The target is a DUF1425 domain-containing protein from Myxococcia, possibly a single domain of it: MKLRLVFLIAISMTAGCNALADYALVGSAYVPAAHGEIEIEKIDRQQILVTVILDHLVPAEKVELGLTHYIVWFSAPGELPVRQQALEYDAEAQTGRASIPTSLREFELQITAEKGDTPNQPSDLVVASQQIREK

The starting design is an 82-residue minibinder: VAQAAAQGGGGFDQARMMRQMRQYQLQQQQQQLQQKYRNNPFFQPLIRLRWKRARRRYKRRRRRRRRRSSRSSRSSRSSRSR

Co-folded model of the target and the binder:
């Protein structure tokens, strides 16, 4: 009981001071009304939490009939894209969000519209992207 | 054994194969990392809290930019009217 509370308090205090950076997200021509941000925070010594918020994001079906998901990919320099998560999409709010732990510090974040949630490679339908560079 | 699917381009096939193997390994490592955090019941509430904090900070930054832009525009207009 008491160890749980101490752990939560310690995390809460460090979380408030540990934001590293924020980056803008702007929708591509496929989703021109979409905009939001990426916030980078430390989880521990080796890992960061990448929080993605994208507002005014139409359902993937509106980008192209048959699409169902928005997927986040990270690409380290010289590497192929690695699938991270599908955005959690709220159709009522038209908001996509994700929280992604990673040990990467320099990478490109891409969000693509996809036919499912387990594609092996990103589609050409990039709805937003950003270059992340952290120490 | 020749993986001659690339019509005698063995060097190109080998390099592509190596990149794809590395991508597959990186994807497995990332899935294990995410599953570690998904399986931690104390981590899920912290993710929600951070998402709410990030959203509040984003909205505050947009309001501050609007106020600065409005103030700068008004100041410029006053100089012009002389």
């Amino acid at each position: 009981m008491k160890l749980r509370l101490v752990f939560l308090i310690a995390i809460s205090m460090t979380a408030g001071c540990n934001a590293l950076a924020d980056y803008a997200l702007v929708g591509s021509a496929y989703v021109p009304a979409a905009h939001g941000e990426i916030e980078i925070e430390k989880i521990d010594r080796q890992q960061i939490l990448v929080t993605v918020i994208l507002d005014h994001l139409v359902p993937a079906e509106k980008v192209e009939l048959g699409l169902t998901h928005y997927i986040v990919w990270f690409s380290a320099p010289g590497e192929l894209p690695v699938r991270q998560q599908a955005l959690e999409y709220d159709a009522e709010a038209q908001t996509g969000r994700a929280s992604i732990p990673t040990s990467l510090r320099e990478f490109e974040l891409q969000i693509t519209a996809e036919k499912g949630d387990t594609p092996n490679q990103p589609s050409d339908l990039v709805v937003a992207s950003q270059q992340i560079r952290e120490k | 054994v020749a993986q001659a699917a690339a019509q005698g381009g063995g060097g190109f096939d080998q390099a592509r194969m190596m990149r794809q193997m590395r991508q597959y390994q990186l994807q497995q490592q990332q899935q294990q990392l995410q599953q570690k955090y998904r399986n931690n019941p104390f981590f899920q509430p912290l993710i929600r809290l951070r998402w709410k904090r990030a959203r509040r900070r984003y909205k505050r930054r947009r309001r501050r930019r609007r106020r600065r832009s409005s103030r700068s525009s008004r100041s410029s207009r006053s100089s012009r009217s002389r």

The site spans several target strands and their loops. The binder's first helix lies along target Glu79, Leu80, Val82, Gln84 and Pro101. Its second helix crosses strands where target Ile53 and Arg97 sit among acidic residues, including target Asp22, Glu37, Glu39 and Asp55. All structures and changes in binding here are computed predictions, and none has been checked by experiment.

Each design mutates the working design, meaning the best so far. Residues belong to the binder unless marked as the target's.

## Design 1: both helices

Problem: What follows from threonine in place of Gln30, valine in place of Gln34 and glutamate in place of Arg55?

Solution: The modelled interface deteriorates. Both glutamines originally hydrogen-bond to target Gln84, and Arg55 pairs with target Asp55, which glutamate might repel. The mutant cannot be placed reliably, so the cause stays open.

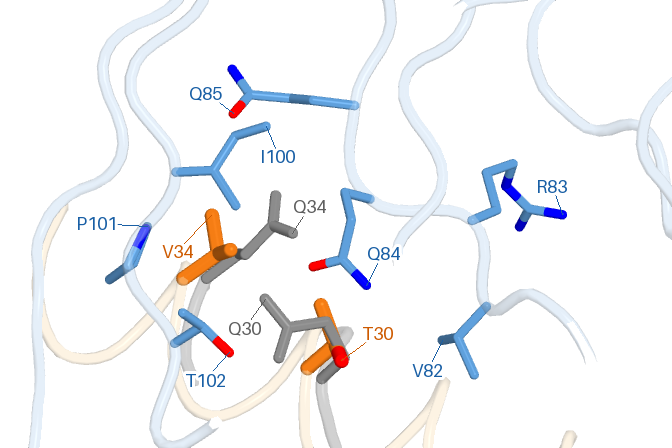
Threonine in place of Gln30 and valine in place of Gln34 near target Gln84 and Pro101, with old side chains gray, new ones orange and target residues blue. Only one of the repeated predictions is pictured each time, with dashes for its possible hydrogen bonds; the text counts only contacts that most of the models share.

## Design 2: positions 23, 47 and 54

Problem: How do methionine in place of Gln23, threonine in place of Ile47 and glycine in place of Ala54 fare?

Solution: They bring a large predicted loss, with no dependable structure. Methionine cannot reproduce Gln23's hydrogen bonds to target Pro81 and Gln121. Ile47 and Ala54 normally rest on target Ser99 and Glu39, respectively, and glycine may also loosen the helix.

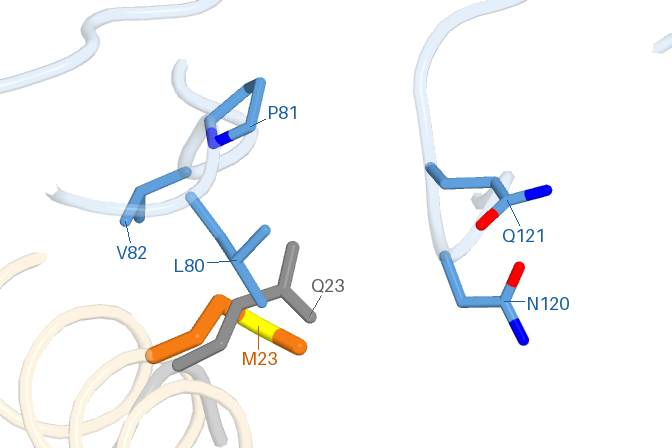
Methionine in place of Gln23, near target Leu80, Pro81 and Gln121.

## Design 3: a ring at 47

Problem: What does tyrosine in place of Ile47 do in the second helix?

Solution: It is disfavored by the calculation. Tyrosine keeps isoleucine's contact with target Ser99 and adds a hydrogen bond to that residue's backbone, so the contacts do not explain the loss.

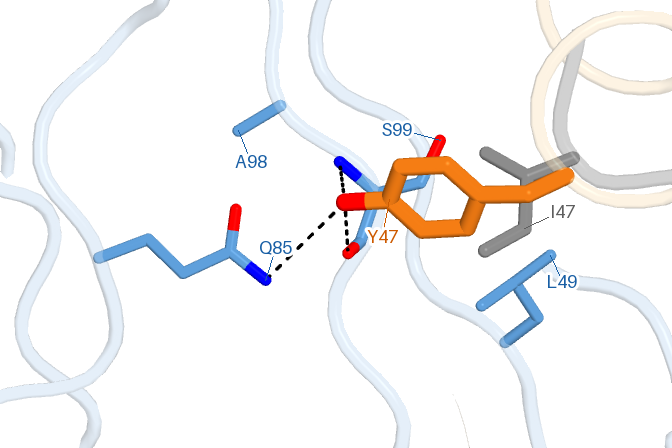
Tyrosine in place of Ile47, near target Leu49 and Ser99.

## Design 4: positions 27 and 57

Problem: Where do tyrosine in place of Gln27 and lysine in place of Arg57 leave the binder?

Solution: It comes out about level in the prediction, and neither mutation is kept. Tyrosine retains the contact with target Val82 and hydrogen-bonds to target Arg83. Lysine preserves the salt bridge to target Glu39 and adds target Asp22. Gln23 loses its bond to target Gln121, perhaps offsetting these additions.

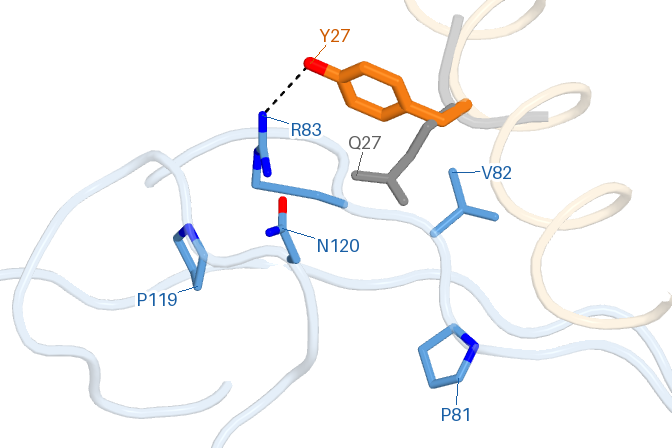
Tyrosine in place of Gln27, near target Val82 and Arg83.

## Design 5: a charge at 26

Problem: How does the first helix respond to arginine in place of Leu26?

Solution: The mutation is expected to reduce affinity greatly. Leucine makes a nonpolar contact with target Val82. A charged replacement may disturb it in this sequence, but the model is too uncertain to locate the arginine.

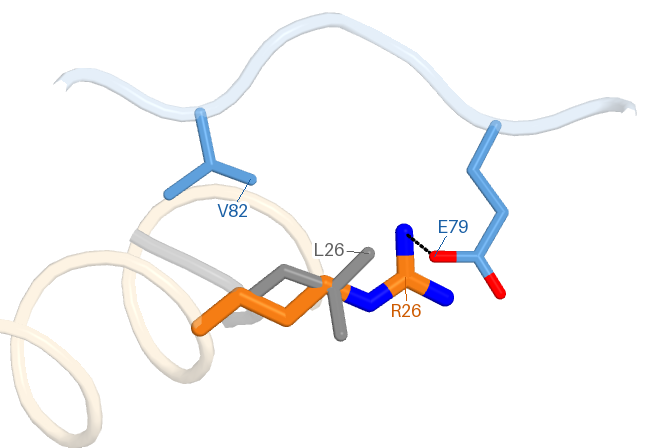
Arginine in place of Leu26, near target Glu79 and Val82.

## Design 6: positions 34 and 55

Problem: What comes of asparagine in place of Gln34 and tryptophan in place of Arg55?

Solution: The modelled interface improves, and this becomes the working design. The shorter asparagine keeps hydrogen bonds to target Gln85 and the target Gln84 backbone but leaves target Pro101. Position 55 trades its salt bridge with target Asp55 for packing across target Ile53, Asp55 and Thr95, while Tyr58 also reaches target Ile53. Covering that nonpolar side chain plausibly helps, though neither mutation is tested alone.

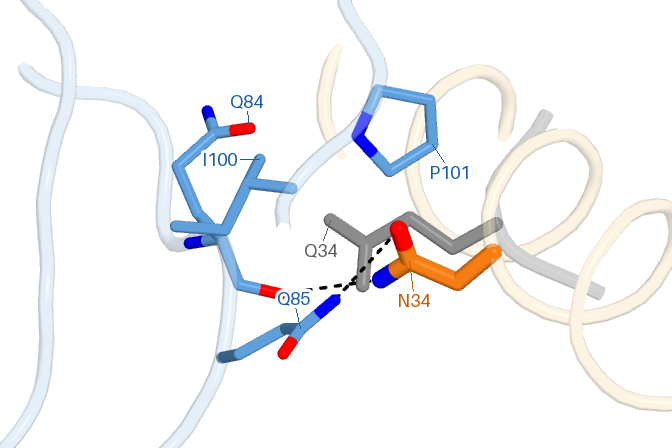
Asparagine in place of Gln34, near target Gln84 and Gln85.

## Design 7: two arginines

Problem: What happens with arginine in place of both Leu26 and Trp55?

Solution: The design comes out far behind in the prediction and has no trustworthy placement. It removes the leucine against target Val82 and the ring over target Ile53, so lost nonpolar packing may contribute on both helices.

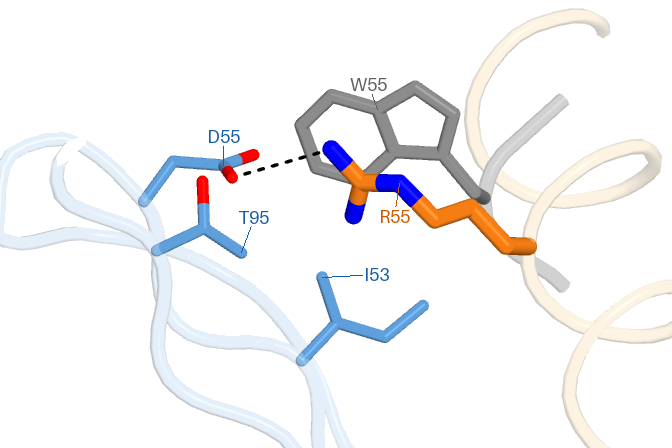
Arginine in place of Trp55, near target Ile53, Asp55 and Thr95.

## Design 8: positions 22, 37 and 54

Problem: How about lysine in place of Arg22, threonine in place of Tyr37 and methionine in place of Ala54?

Solution: The calculation strongly disfavors them, and the new geometry is unresolved. Lysine could preserve Arg22's pairing with target Glu79, but threonine probably cannot span target Ile43 and Pro101 as tyrosine does. Methionine may crowd a spot where alanine only grazes the strands.

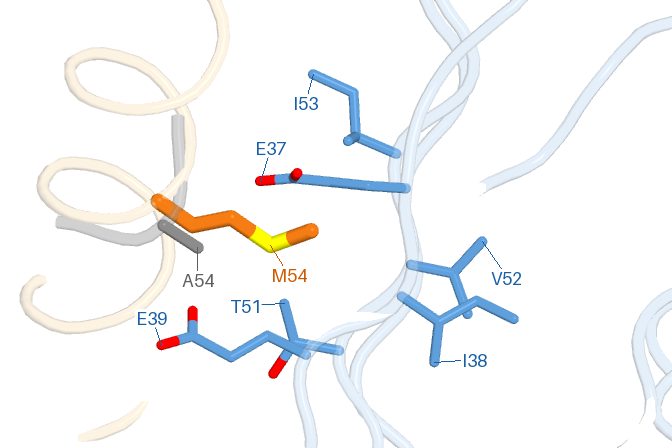
Methionine in place of Ala54, near target Glu37, Glu39, Thr51 and Ile53.

## Design 9: along the second helix

Problem: What results from tryptophan in place of Ala54, threonine in place of Tyr58 and asparagine in place of Arg61?

Solution: The result is a predicted loss. Tyr58's hydrogen bonds to target His35 disappear, as do Arg61's salt bridges to target Asp22 and Glu37. The binder shifts, and Trp54 settles on target Ile53 while Trp55 loses its packing, suggesting that one ring displaces the other.

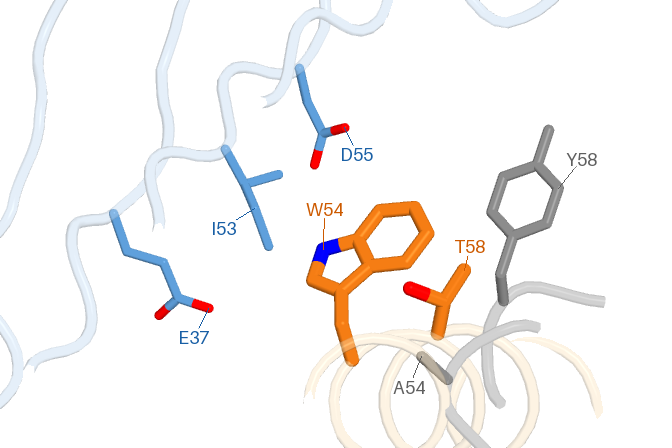
Threonine in place of Tyr58 and tryptophan in place of Ala54 near target Glu37, Ile53 and Asp55, with the old binder overlaid on the new pose.

## Design 10: an acid and a base

Problem: Which way do aspartate in place of Gln31 and lysine in place of Trp51 move the prediction?

Solution: The modelled interface deteriorates sharply. Position 31 has little contact before or after. Lys51 finds a salt bridge with target Glu88 but gives up tryptophan's packing against target Ile53 and Arg97, apparently a poor exchange. Gln23 and Asn34 also lose hydrogen bonds.

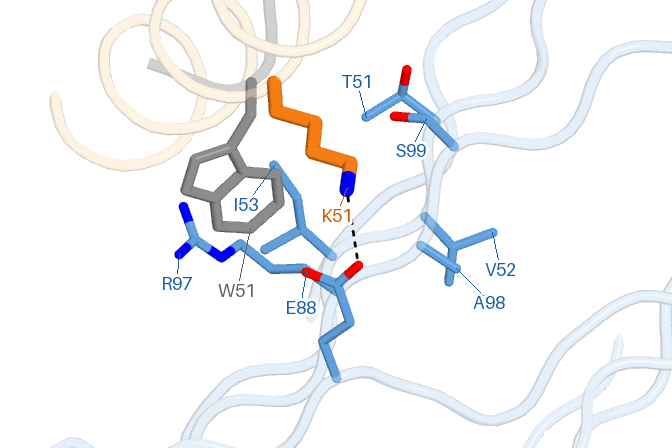
Lysine in place of Trp51, near target Ile53, Glu88 and Arg97.

## Design 11: position 26 revisited

Problem: With Asn34 and Trp55 present, what does arginine in place of Leu26 do?

Solution: It gives a large predicted loss. The side chain leaves target Val82 to pair with target Glu79, and Arg22 loses its own bridge to that glutamate, suggesting competition. Gln23's hydrogen bonds to target Pro81 and Gln121 vanish too.

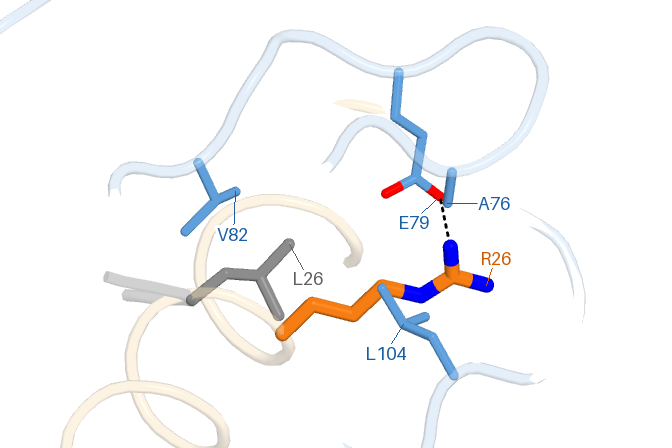
Arginine in place of Leu26, near target Glu79, Val82 and Leu104.

## Design 12: size at 51

Problem: How does leucine in place of Trp51 compare?

Solution: It comes out behind in the prediction. Leucine still touches target Arg97 but misses target Ile53, and Gln23 and Asn34 lose hydrogen bonds, although Tyr37 gains contact with target Gln47. Taken with the lysine result, this suggests that the ring's breadth matters.

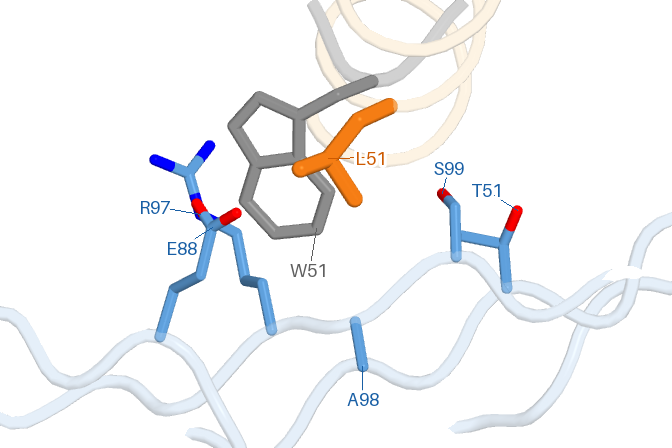
Leucine in place of Trp51 near target Thr51 and Arg97, with the old binder overlaid on the new pose.

## Design 13: a swap

Problem: What if leucine in place of Arg22 accompanies arginine in place of Leu26?

Solution: The swap is expected to reduce affinity greatly. Arg26 takes over the bridge to target Glu79, Leu22 finds no lasting partner, and Leu26's packing on target Val82 is gone. Gln23 and Gln27 lose hydrogen bonds as well. Competition between arginines therefore seems an incomplete explanation for design 11.

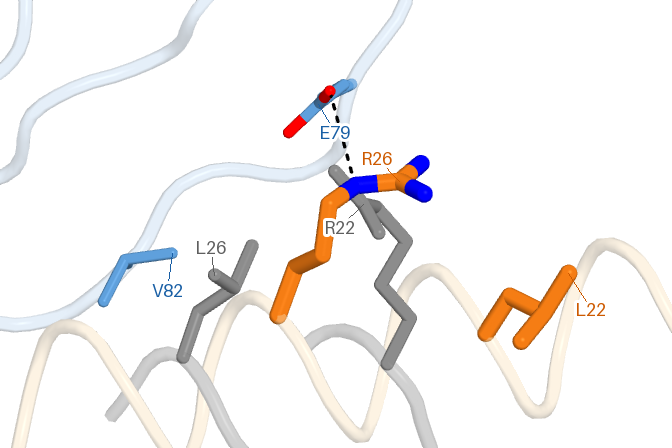
Arginine in place of Leu26 and leucine in place of Arg22, near target Glu79 and Val82.

## Design 14: smaller side chains

Problem: What follows from serine in place of Arg38, histidine in place of Trp55 and serine in place of Tyr58?

Solution: The set is disfavored by the calculation. Position 38 has no stable partner either way. His55 loses tryptophan's hold on the strands, and Ser58 offers a hydrogen bond to target Asp55 where tyrosine packs broadly and bonds to target His35. Losing the large rings is the likely cost.

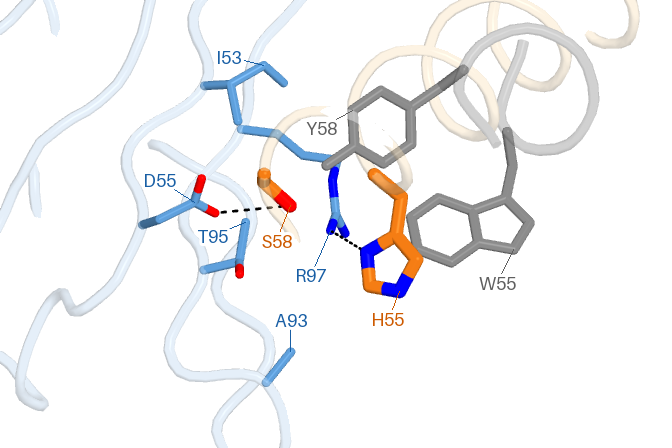
Serine in place of Tyr58 and histidine in place of Trp55 near target Ile53, Asp55 and Thr95, with the old binder overlaid on the new pose.

## Design 15: charge reversal at 48

Problem: What does glutamate in place of Arg48 do in the second helix?

Solution: It is expected to enhance affinity and joins the working design. Arg48 has no stable partner, and in the starting model it lies near target Arg97, a like charge. Glutamate forms a salt bridge there, probably turning repulsion into attraction.

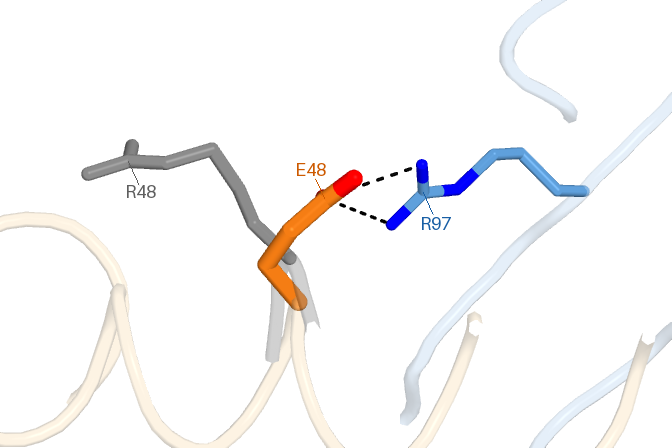
Glutamate in place of Arg48 near target Arg97, with the old binder overlaid on the new pose.

## Design 16: first helix and tail

Problem: How do arginine in place of Leu26, glutamate in place of Gln29 and alanine in place of Ser81 fare?

Solution: They come out ahead in the prediction, and all are carried forward. Arg26 now bridges to target Glu79 while keeping leucine's contact with target Val82. Lys36 and Tyr37 engage target Asp44, although Gln23 and Gln27 lose contacts. Positions 29 and 81 have no lasting target contact before or after. Glu29, about a helical turn away, might steady Arg26, but its effect cannot be separated from that of Ala81 or the Glu48 already present.

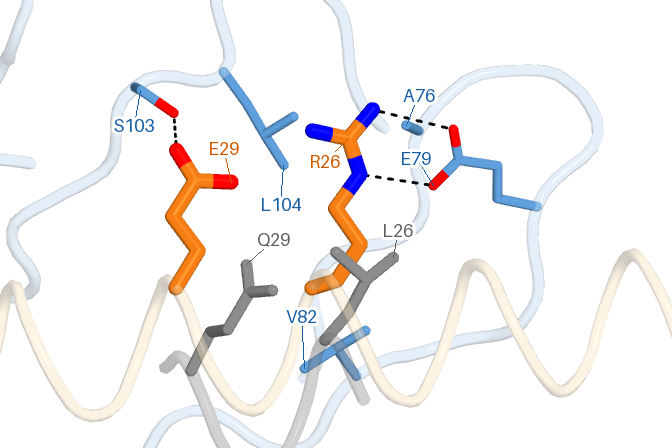
Arginine in place of Leu26 and glutamate in place of Gln29, near target Glu79 and Val82.

## Design 17: second helix and tail

Problem: What comes of tyrosine in place of Ile47 and aspartate in place of Arg82?

Solution: The modelled interface deteriorates. Tyrosine presses against target Leu49 and Ser99, which isoleucine only brushes, but Phe43 loses contact with target Ile43. Position 82 stays unengaged, and design 3 also casts suspicion on the tyrosine.

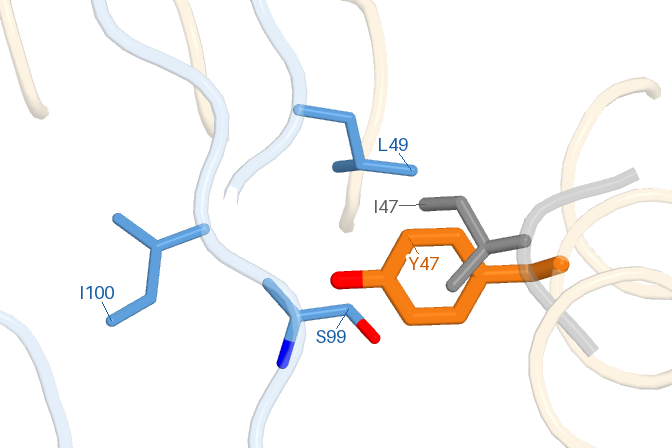
Tyrosine in place of Ile47, near target Leu49, Ser99 and Ile100.

## Design 18: successive helical turns

Problem: What happens with tyrosine in place of Ile47, leucine in place of Trp51 and valine in place of Ala54?

Solution: A large predicted loss follows. Tyrosine bonds to the target Ser99 backbone, and valine extends alanine's contact with target Glu39 to target Thr51 and Ile53. Yet leucine only skims target Arg97, Glu48's salt bridge breaks, and Phe43 and Tyr58 lose contacts. These losses appear to outweigh the additions.

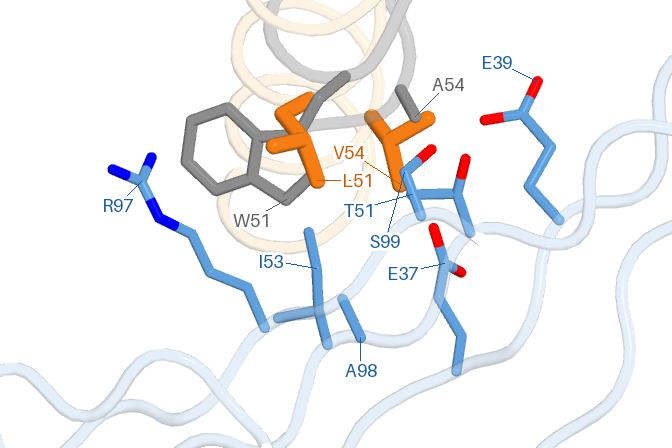
Valine in place of Ala54 and leucine in place of Trp51, near target Glu39, Ile53 and Arg97.

## Design 19: positions 47, 51 and 82

Problem: Where do tyrosine in place of Ile47, leucine in place of Trp51 and aspartate in place of Arg82 lead?

Solution: The design falls far behind in the prediction. Tyr47 lies against target Leu49 and Ser99, and Asp82 remains unengaged. Position 51 moves from target Arg97 to target Ser99, and Glu48 loses its bridge, though Arg61 and Arg62 gain contacts. Only Leu51 distinguishes this from design 17, which ties the deeper loss to removing tryptophan.

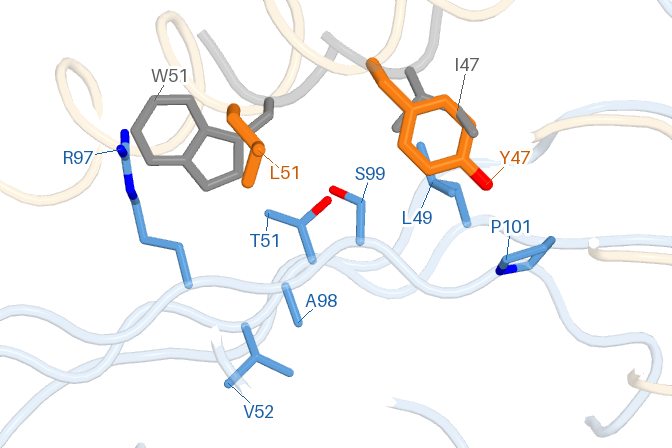
Leucine in place of Trp51 and tyrosine in place of Ile47, near target Leu49, Arg97 and Ser99.

## What the target wants

Design 16 is the best overall, far ahead of the start in the prediction. It carries Arg26, Glu29, Asn34, Glu48, Trp55 and Ala81: VAQAAAQGGGGFDQARMMRQMRQYQRQQEQQQLNQKYRNNPFFQPLIELRWKRAWRRYKRRRRRRRRRSSRSSRSSRSSRAR

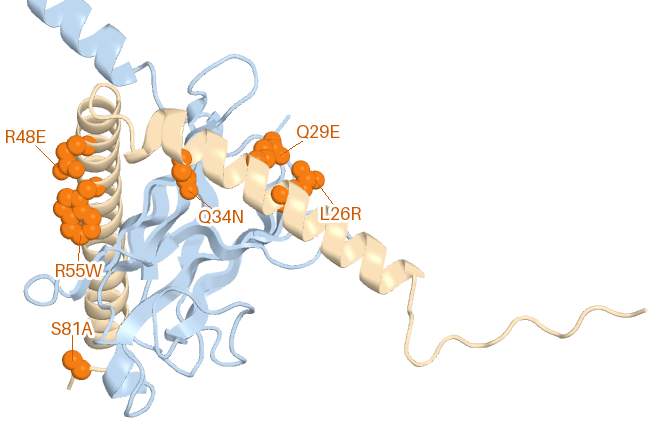
The final complex, with the target pale blue, the binder pale orange and side chains that differ from the start as orange spheres.

On the second helix, the predictions favor large aromatic side chains: Trp51 against target Arg97, and Trp55 and Tyr58 over target Ile53 and Asp55. They also favor complementary charges, with Glu48 facing target Arg97, while the retained Arg50, Arg57 and Arg61 meet the acidic strands.

On the first helix, the favored design keeps Gln23 and Gln30 for hydrogen bonds to the target backbone, and Leu33 and Tyr37 around target Pro101. Position 26 does best when it covers target Val82. Leucine does so, whereas arginine is favored only in the sequence that also has Glu29, Glu48 and Ala81.

The predictions argue against tyrosine at 47 and smaller side chains at 51. Less directly, since those mutations come in groups, they also argue against replacing Ala54 or shrinking Trp55 and Tyr58. An added hydrogen bond or salt bridge often brings no predicted gain when established contacts are lost along with it.